# Nanobody variants against ribosomal protein uL30

The target is the bacterial large ribosomal subunit protein uL30.

Target sequence: MWYLTDKKAKAMGKIRITQIRSQINRPKNQKLTLEALGLKKNQQSVEHEETPQIKGMVNKVKHLVKVENV

Starting nanobody, numbered sequentially along the chain: DVQLVESGGGLVQPGGSLRLSCAASGFISSLLYMGWFRQAPGKEREFIGAINTLIGFTYYAVSEKGRFTISRDNSKNTLYLQMNSLRPEDTAVYYCAAQPRGSPIIYINTNMNYWGQGTLVTVSS

Modelled complex:
């Protein structure tokens, strides 16, 4: 049971996260966040379940990624 | 390939504690997440929590209410689940699971790519 705020289970949305800027010369915490999302290279994409944890990581690197609903 | 082997399951009384272990072997450098799931008889598989193997942060299903703790021994490539204040409804097969990097799809809350065989935990007086 994930992230439920009411009586019924809700299907988690899925998002595609694409790295659009290089992580070279970025602070260590930003590079680690991209790697924890599974991203290493520009133009690489990964799909994730849209959870508060994933949203939090995306927010930390929002200037380096593009997010699309799947 | 990655192999995951759970251990530490067994019979425990209500209110008791157990620590489950999951030994990982094989191409473990590819793993991005490791986590725990459980499945009670007649119910859907339920996410318990996971740890990110790079940065070490953990997160848990909201429903577990703080009774379970996930930790990892990097030197032994072993994932642990400490379960406290066990109740009969915690009776389930507990699975270790892992999610590699490099896939365009990295789901951790509902499914992962690698699974152990499971270890049975029975909470009964």
């Amino acid at each position: 049971m994930w992230y439920l705020t009411d009586k019924k289970a809700k299907a988690m949305g899925k998002i595609r996260i694409t790295q659009i800027r290089s992580q070279i010369n970025r602070p260590k915490n930003q590079k680690l966040t991209l790697e924890a999302l599974g991203l290493k290279k520009n133009q690489q994409s990964v799909e994730h379940e849209e959870t508060p944890q994933i949203k939090g990581m995306v927010n930390k690197v929002k200037h380096l990624v593009k997010v699309e609903n799947v | 390939d990655v192999q995951l082997v759970e251990s530490g399951g067994g019979l425990v009384q209500p209110g008791g504690s157990l620590r489950l272990s999951c030994a990982a072997s094989g191409f473990i450098s590819s793993l991005l997440y490791m986590g725990w799931f459980r499945q009670a008889p007649g119910k859907e598989r339920e996410f318990i929590g996971a740890i990110n193997t790079l940065i070490g942060f953990t997160y848990y299903a909201v429903s577990e209410k703080g009774r379970f703790t996930i930790s990892r021994d990097n030197s032994k490539n072993t994932l642990y689940l400490q379960m406290n204040s066990l109740r009969p409804e915690d009776t389930a097969v507990y699975y270790c699971a892992a999610q590699p990097r490099g896939s365009p799809i990295i789901y951790i809350n509902t499914n992962m790519n690698y699974w152990g065989q499971g270890t049975l935990v029975t909470v009964s007086s």

Nothing here is measured; the structures and all effects on binding are computed predictions.

## L54N

The binder's Leu54, in CDR2, rests against Glu35 on a target helix. Changing it to asparagine reduces predicted binding, and the starting design remains the running best. The variant has no reliable pose to inspect, but a small polar amide is probably a poor substitute for leucine's nonpolar surface.

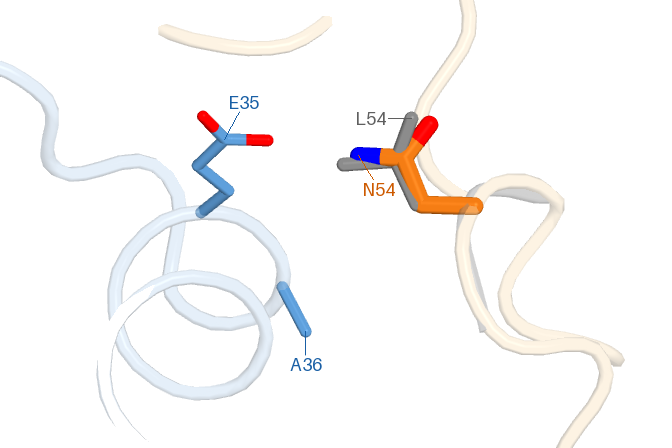
L54N laid onto the earlier pose near target Glu35 and Ala36, with the old side chain gray, the new one orange and target residues blue. Throughout, dashed lines are the polar contacts of just the one model drawn; the discussion ignores those that don't recur across predictions.

## L54I and P104T

This variant pairs isoleucine at binder position 54, beside target Glu35, with threonine in place of CDR3 Pro104, whose backbone hydrogen-bonds to that of target Glu47. Predicted affinity is higher, and both edits are carried forward.

Ile54 touches target Ala36 as well as Glu35, while Thr104 keeps the backbone bond. Binder Arg101 gains a salt bridge to target Glu35 and binder Asn109 a hydrogen bond to target Glu49, though the binder's Tyr33, Ile106 and Thr110 each lose a hydrogen bond. A closer fit to the helix may help, but this variant cannot separate the two edits.

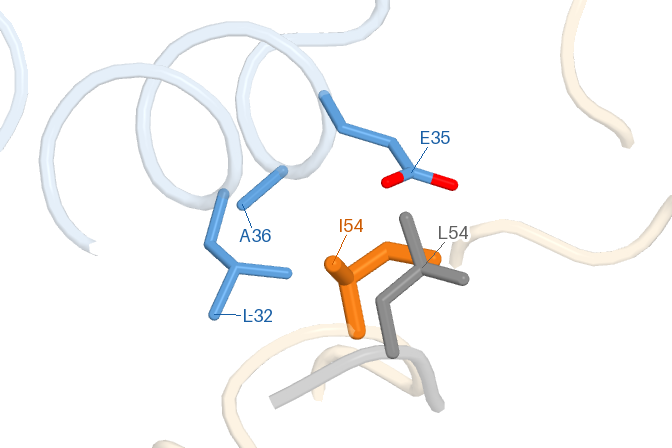
L54I with target Leu32, Glu35 and Ala36.

## I106Y

Ile106 in CDR3 lies across Val46 and His48 of a target strand, pairing backbone to backbone with Glu47. With tyrosine here, the variant scores above the running best and replaces it. The ring keeps those contacts and reaches target Gly38, suggesting that it covers this surface more fully. Elsewhere, binder Phe57 picks up target Met57, and binder Asn109 loses its hydrogen bond to Glu49.

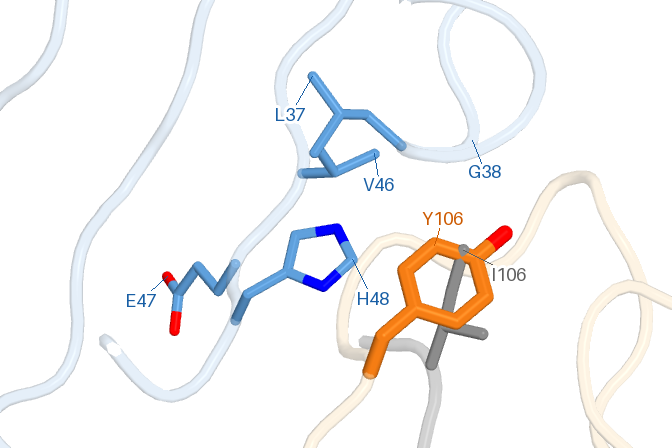
I106Y with target Leu37, Gly38 and Val46 to His48.

## Y107N

The binder's Tyr107 contacts target Lys14, Glu47, His48 and Glu49, and hydrogen-bonds to Glu47. Asparagine brings a predicted loss, so tyrosine stays. The shorter side chain makes only a hydrogen bond to Lys14. New contacts from binder Tyr33 and Asn109 apparently cannot make up for the broad packing of the ring.

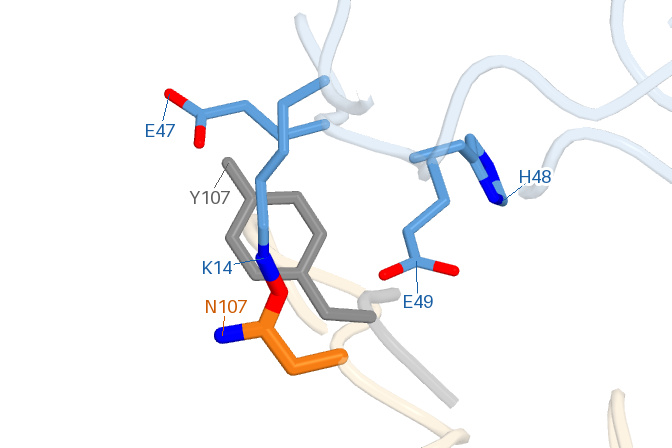
Y107N with target Lys14, Glu47, His48 and Glu49.

## S103W

Ser103 in CDR3 only grazes target Val46. Tryptophan at this position is predicted to destabilize the complex severely and is dropped. The variant cannot be placed with confidence; one possibility is that such a bulky ring disturbs the loop just before it pairs with the target strand.

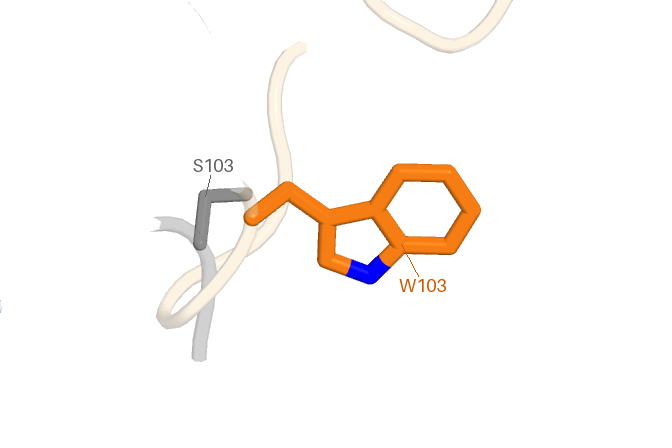
S103W laid onto the earlier pose, with no target residue close enough to draw.

## I28T

Ile28, in the binder's CDR1, has no consistent contact with the target. Threonine leaves predicted binding essentially unchanged, and the edit is not kept. The new residue makes no lasting contact either, which probably explains why its added polarity matters so little.

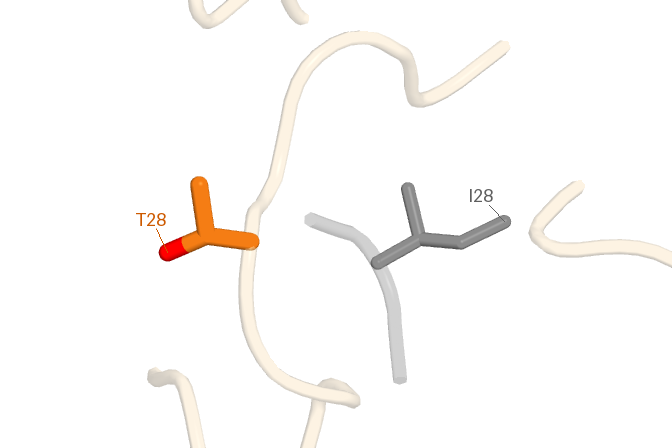
I28T, with the old binder laid onto the new pose and no target residue close enough to draw.

## F57Y and R101F

Two binder residues change together: CDR2 Phe57, which lies against target Gln53 and Met57, and CDR3 Arg101, the salt-bridge partner of target Glu35. Predicted affinity is far lower, and neither edit is retained. No dependable pose emerges. Phenylalanine cannot form the salt bridge, and tyrosine's hydroxyl may be awkward to bury near the methionine, so either edit or both could be responsible.

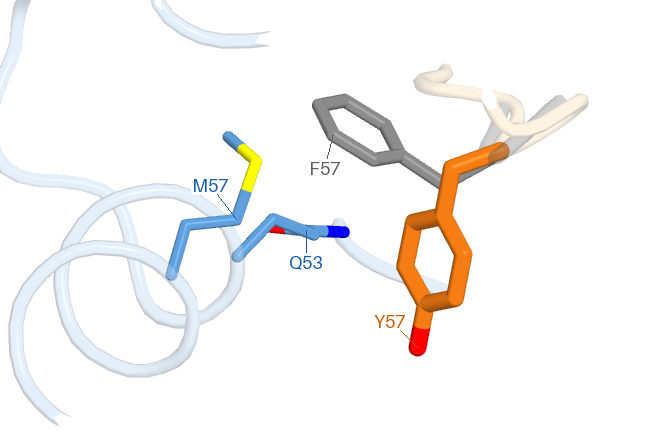
F57Y laid onto the earlier pose, with target Gln53 and Met57.

## N109H

In the running best, CDR3 Asn109 touches target Leu4. Histidine gives a predicted gain and is carried forward. It sits against target Glu49 and hydrogen-bonds to it through both backbone and side chain. The likely advantage is that an imidazole offers a flat packing face along with a hydrogen-bond donor.

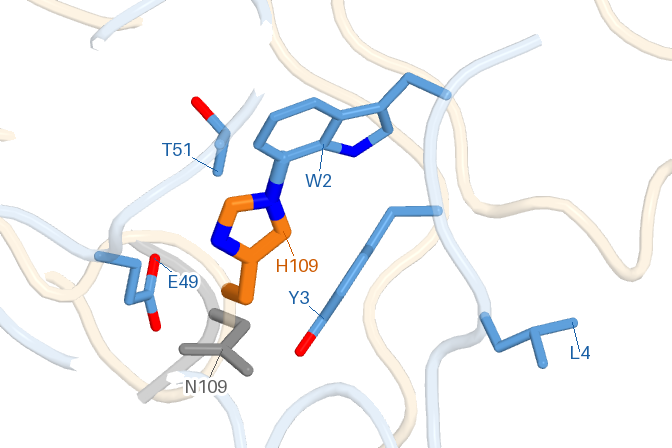
N109H with target Trp2, Tyr3, Leu4, Glu49 and Thr51.

## Y59D

Tyr59 in CDR2 leans on Gln53 of a target helix. Replacing it with aspartate improves predicted binding, making this variant the running best. Asp59 still contacts Gln53, and the backbone of binder Thr58 now hydrogen-bonds to that glutamine, although binder His109 loses its side-chain bond to Glu49. Removing the ring may let the CDR2 backbone settle closer to the helix.

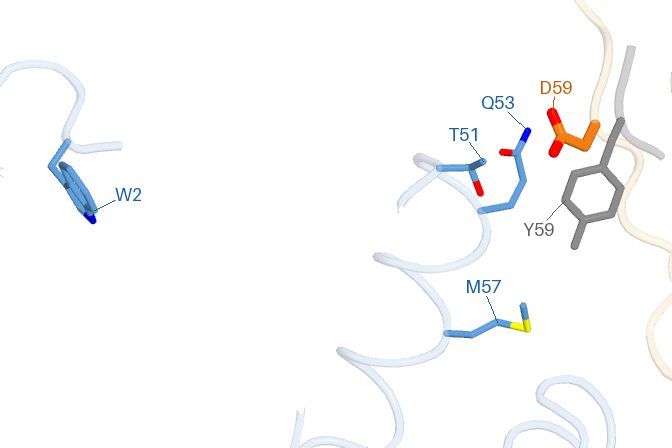
Y59D with target Trp2, Thr51, Gln53 and Met57.

## Y106R

Binder Tyr106 covers target Gly38, Val46 and His48, with its backbone bonded to Glu47. Arginine causes a large predicted loss, and tyrosine is retained. The new pose is too uncertain to read contacts from, but a flexible, charged chain seems ill suited to a patch that accommodates nonpolar side chains and rings.

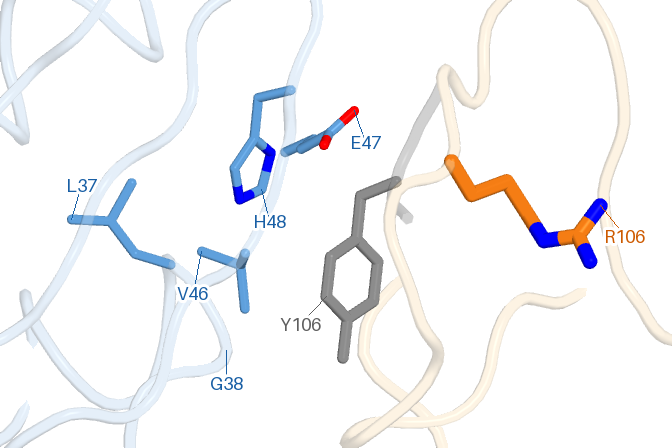
Y106R laid onto the earlier pose, with target Leu37, Gly38 and Val46 to His48.

## I54L

This edit returns binder Ile54, which contacts target Glu35 and Ala36, to leucine. The variant scores far below the running best. Leucine touches the same pair, but the pose shifts: binder Asn52 comes off Ala36, and the Arg101 salt bridge breaks. Since the two side chains are isomers, shape seems decisive, and isoleucine probably contributed to the earlier gain it shared with P104T.

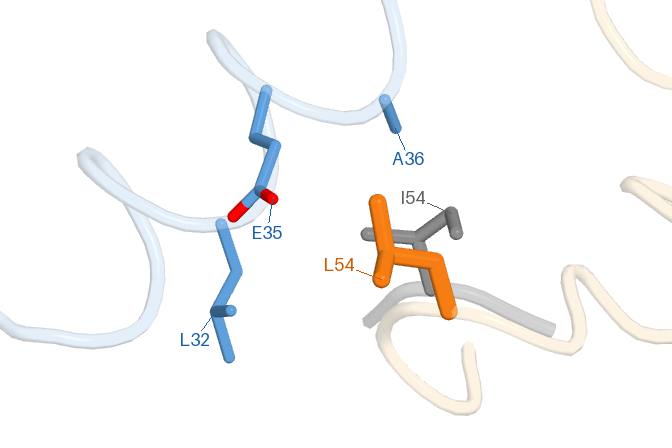
I54L, with the old binder laid onto the new pose beside target Leu32, Glu35 and Ala36.

## I54R

Here arginine replaces binder Ile54, putting a positive charge next to target Glu35 and Ala36. Predicted binding is sharply reduced, so isoleucine stays. One might expect a salt bridge to the glutamate, but there is no trustworthy pose to show one. The site probably needs compact packing against the helix more than an opposite charge.

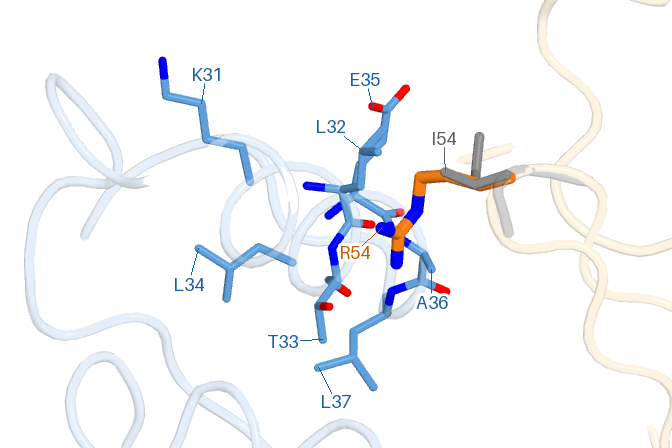
I54R laid onto the earlier pose, with target Lys31 to Leu37.

## Y33T

Tyr33 in CDR1 makes only glancing contact with the target's Ala36, His48 and Ile54. With threonine, predicted affinity is lower, and the edit is discarded. Thr33 has no persistent contact with the target, and binder Phe57 comes away from target Gln53. The tyrosine ring may therefore matter as a support for neighboring interface residues.

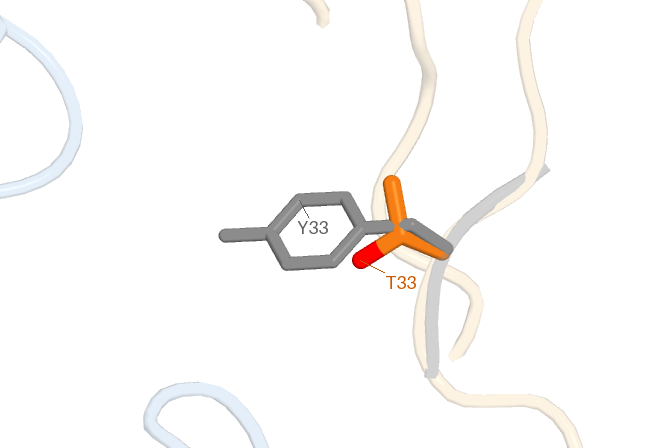
Y33T, with the old binder laid onto the new pose and no target residue close enough to draw.

## T104H

Binder Thr104 meets target Glu47 through a hydrogen bond between their backbones. The histidine variant scores about level with the running best, which keeps threonine. His104 makes the same bond, as proline also did, suggesting that the main chain does the work at this position.

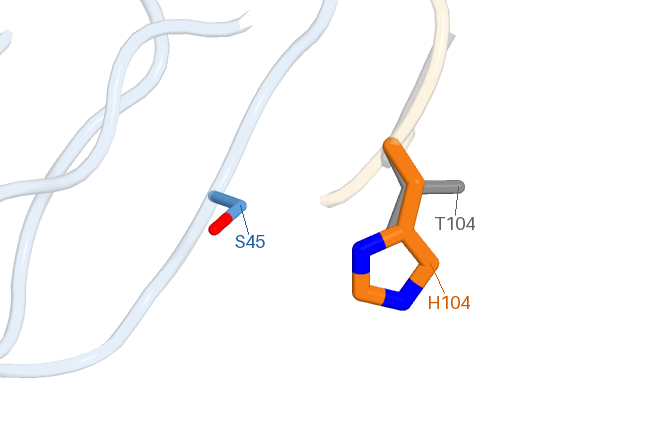
T104H with target Ser45.

## I54K

Lysine takes the place of binder Ile54 against target Glu35 and Ala36. It is predicted to destabilize the complex greatly and is not adopted. Its contacts cannot be assigned reliably. As with arginine, a long charged chain presumably fails to reproduce the close fit of a β-branched hydrophobic residue.

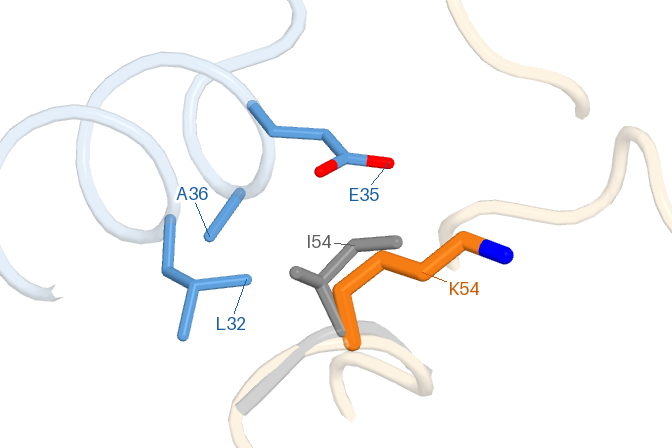
I54K laid onto the earlier pose, with target Leu32, Glu35 and Ala36.

## Y106F

This edit removes the hydroxyl from binder Tyr106, whose ring lies over target Gly38, Val46 and His48. Predicted binding is about the same, and tyrosine remains. Phe106 preserves that packing and the backbone bond to target Glu47, so the earlier gain over isoleucine most likely comes from the ring itself.

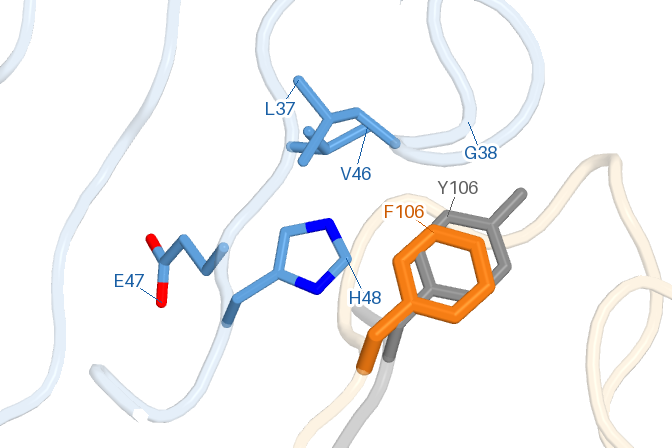
Y106F with target Leu37, Gly38 and Val46 to His48.

## I108Q

Ile108 in CDR3 hydrogen-bonds through its backbone to target Glu49. Glutamine produces a large predicted loss and is rejected. Gln108 keeps the bond, but its neighbor His109 loses its own backbone bond to Glu49. That hardly explains the size of the effect; isoleucine may also hold the loop in shape by packing within the binder.

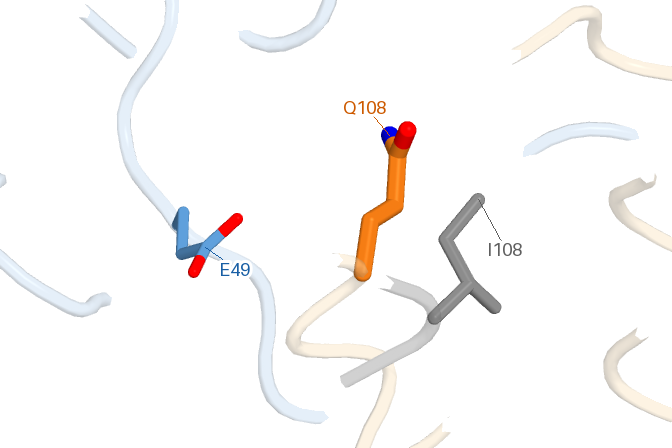
I108Q with target Glu49.

## F57N

The binder's Phe57 rests on the target's Gln53 and Met57. With asparagine in its place, predicted affinity is much lower, and phenylalanine is kept. The variant yields no convincing pose, but a short polar amide is unlikely to replace the contact between an aromatic face and a methionine.

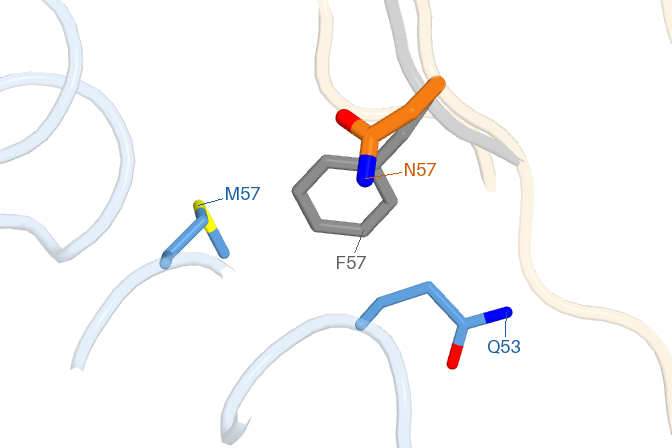
F57N laid onto the earlier pose, with target Gln53 and Met57.

## The overall best: L54I, Y59D, P104T, I106Y and N109H

The best design is the variant that added Y59D, and its predicted binding is greatly improved over the start, with a confidently modelled interface.

Final sequence: DVQLVESGGGLVQPGGSLRLSCAASGFISSLLYMGWFRQAPGKEREFIGAINTIIGFTDYAVSEKGRFTISRDNSKNTLYLQMNSLRPEDTAVYYCAAQPRGSTIYYIHTNMNYWGQGTLVTVSS

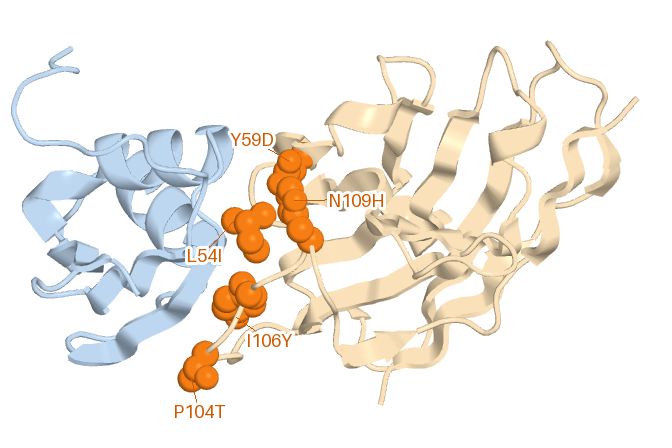
The whole final complex, with the target pale blue, the binder pale orange and side chains that differ from the start as orange spheres.

## What uL30 wants from a binder

The predictions favor a CDR3 that runs along the target strand, with the backbones of binder residues 104 and 106 bonded to Glu47 and those of 108 and 109 to Glu49. Along this stretch they prefer tyrosine or phenylalanine at 106, tyrosine at 107, isoleucine at 108 and histidine at 109. Position 104 accepts threonine or histidine about equally.

Against the target helices, they favor isoleucine at binder position 54 on Glu35 and Ala36, phenylalanine at 57 on Gln53 and Met57, and aspartate over tyrosine at 59. Binder Tyr33 is worth keeping despite its light contact, and probably so is Arg101 with its salt bridge, though it was never edited alone.

The changes they disfavor are leucine, asparagine or a positive charge at binder position 54, tryptophan at 103, glutamine at 108, and trading the rings at 33, 57, 106 or 107 for small polar or charged side chains.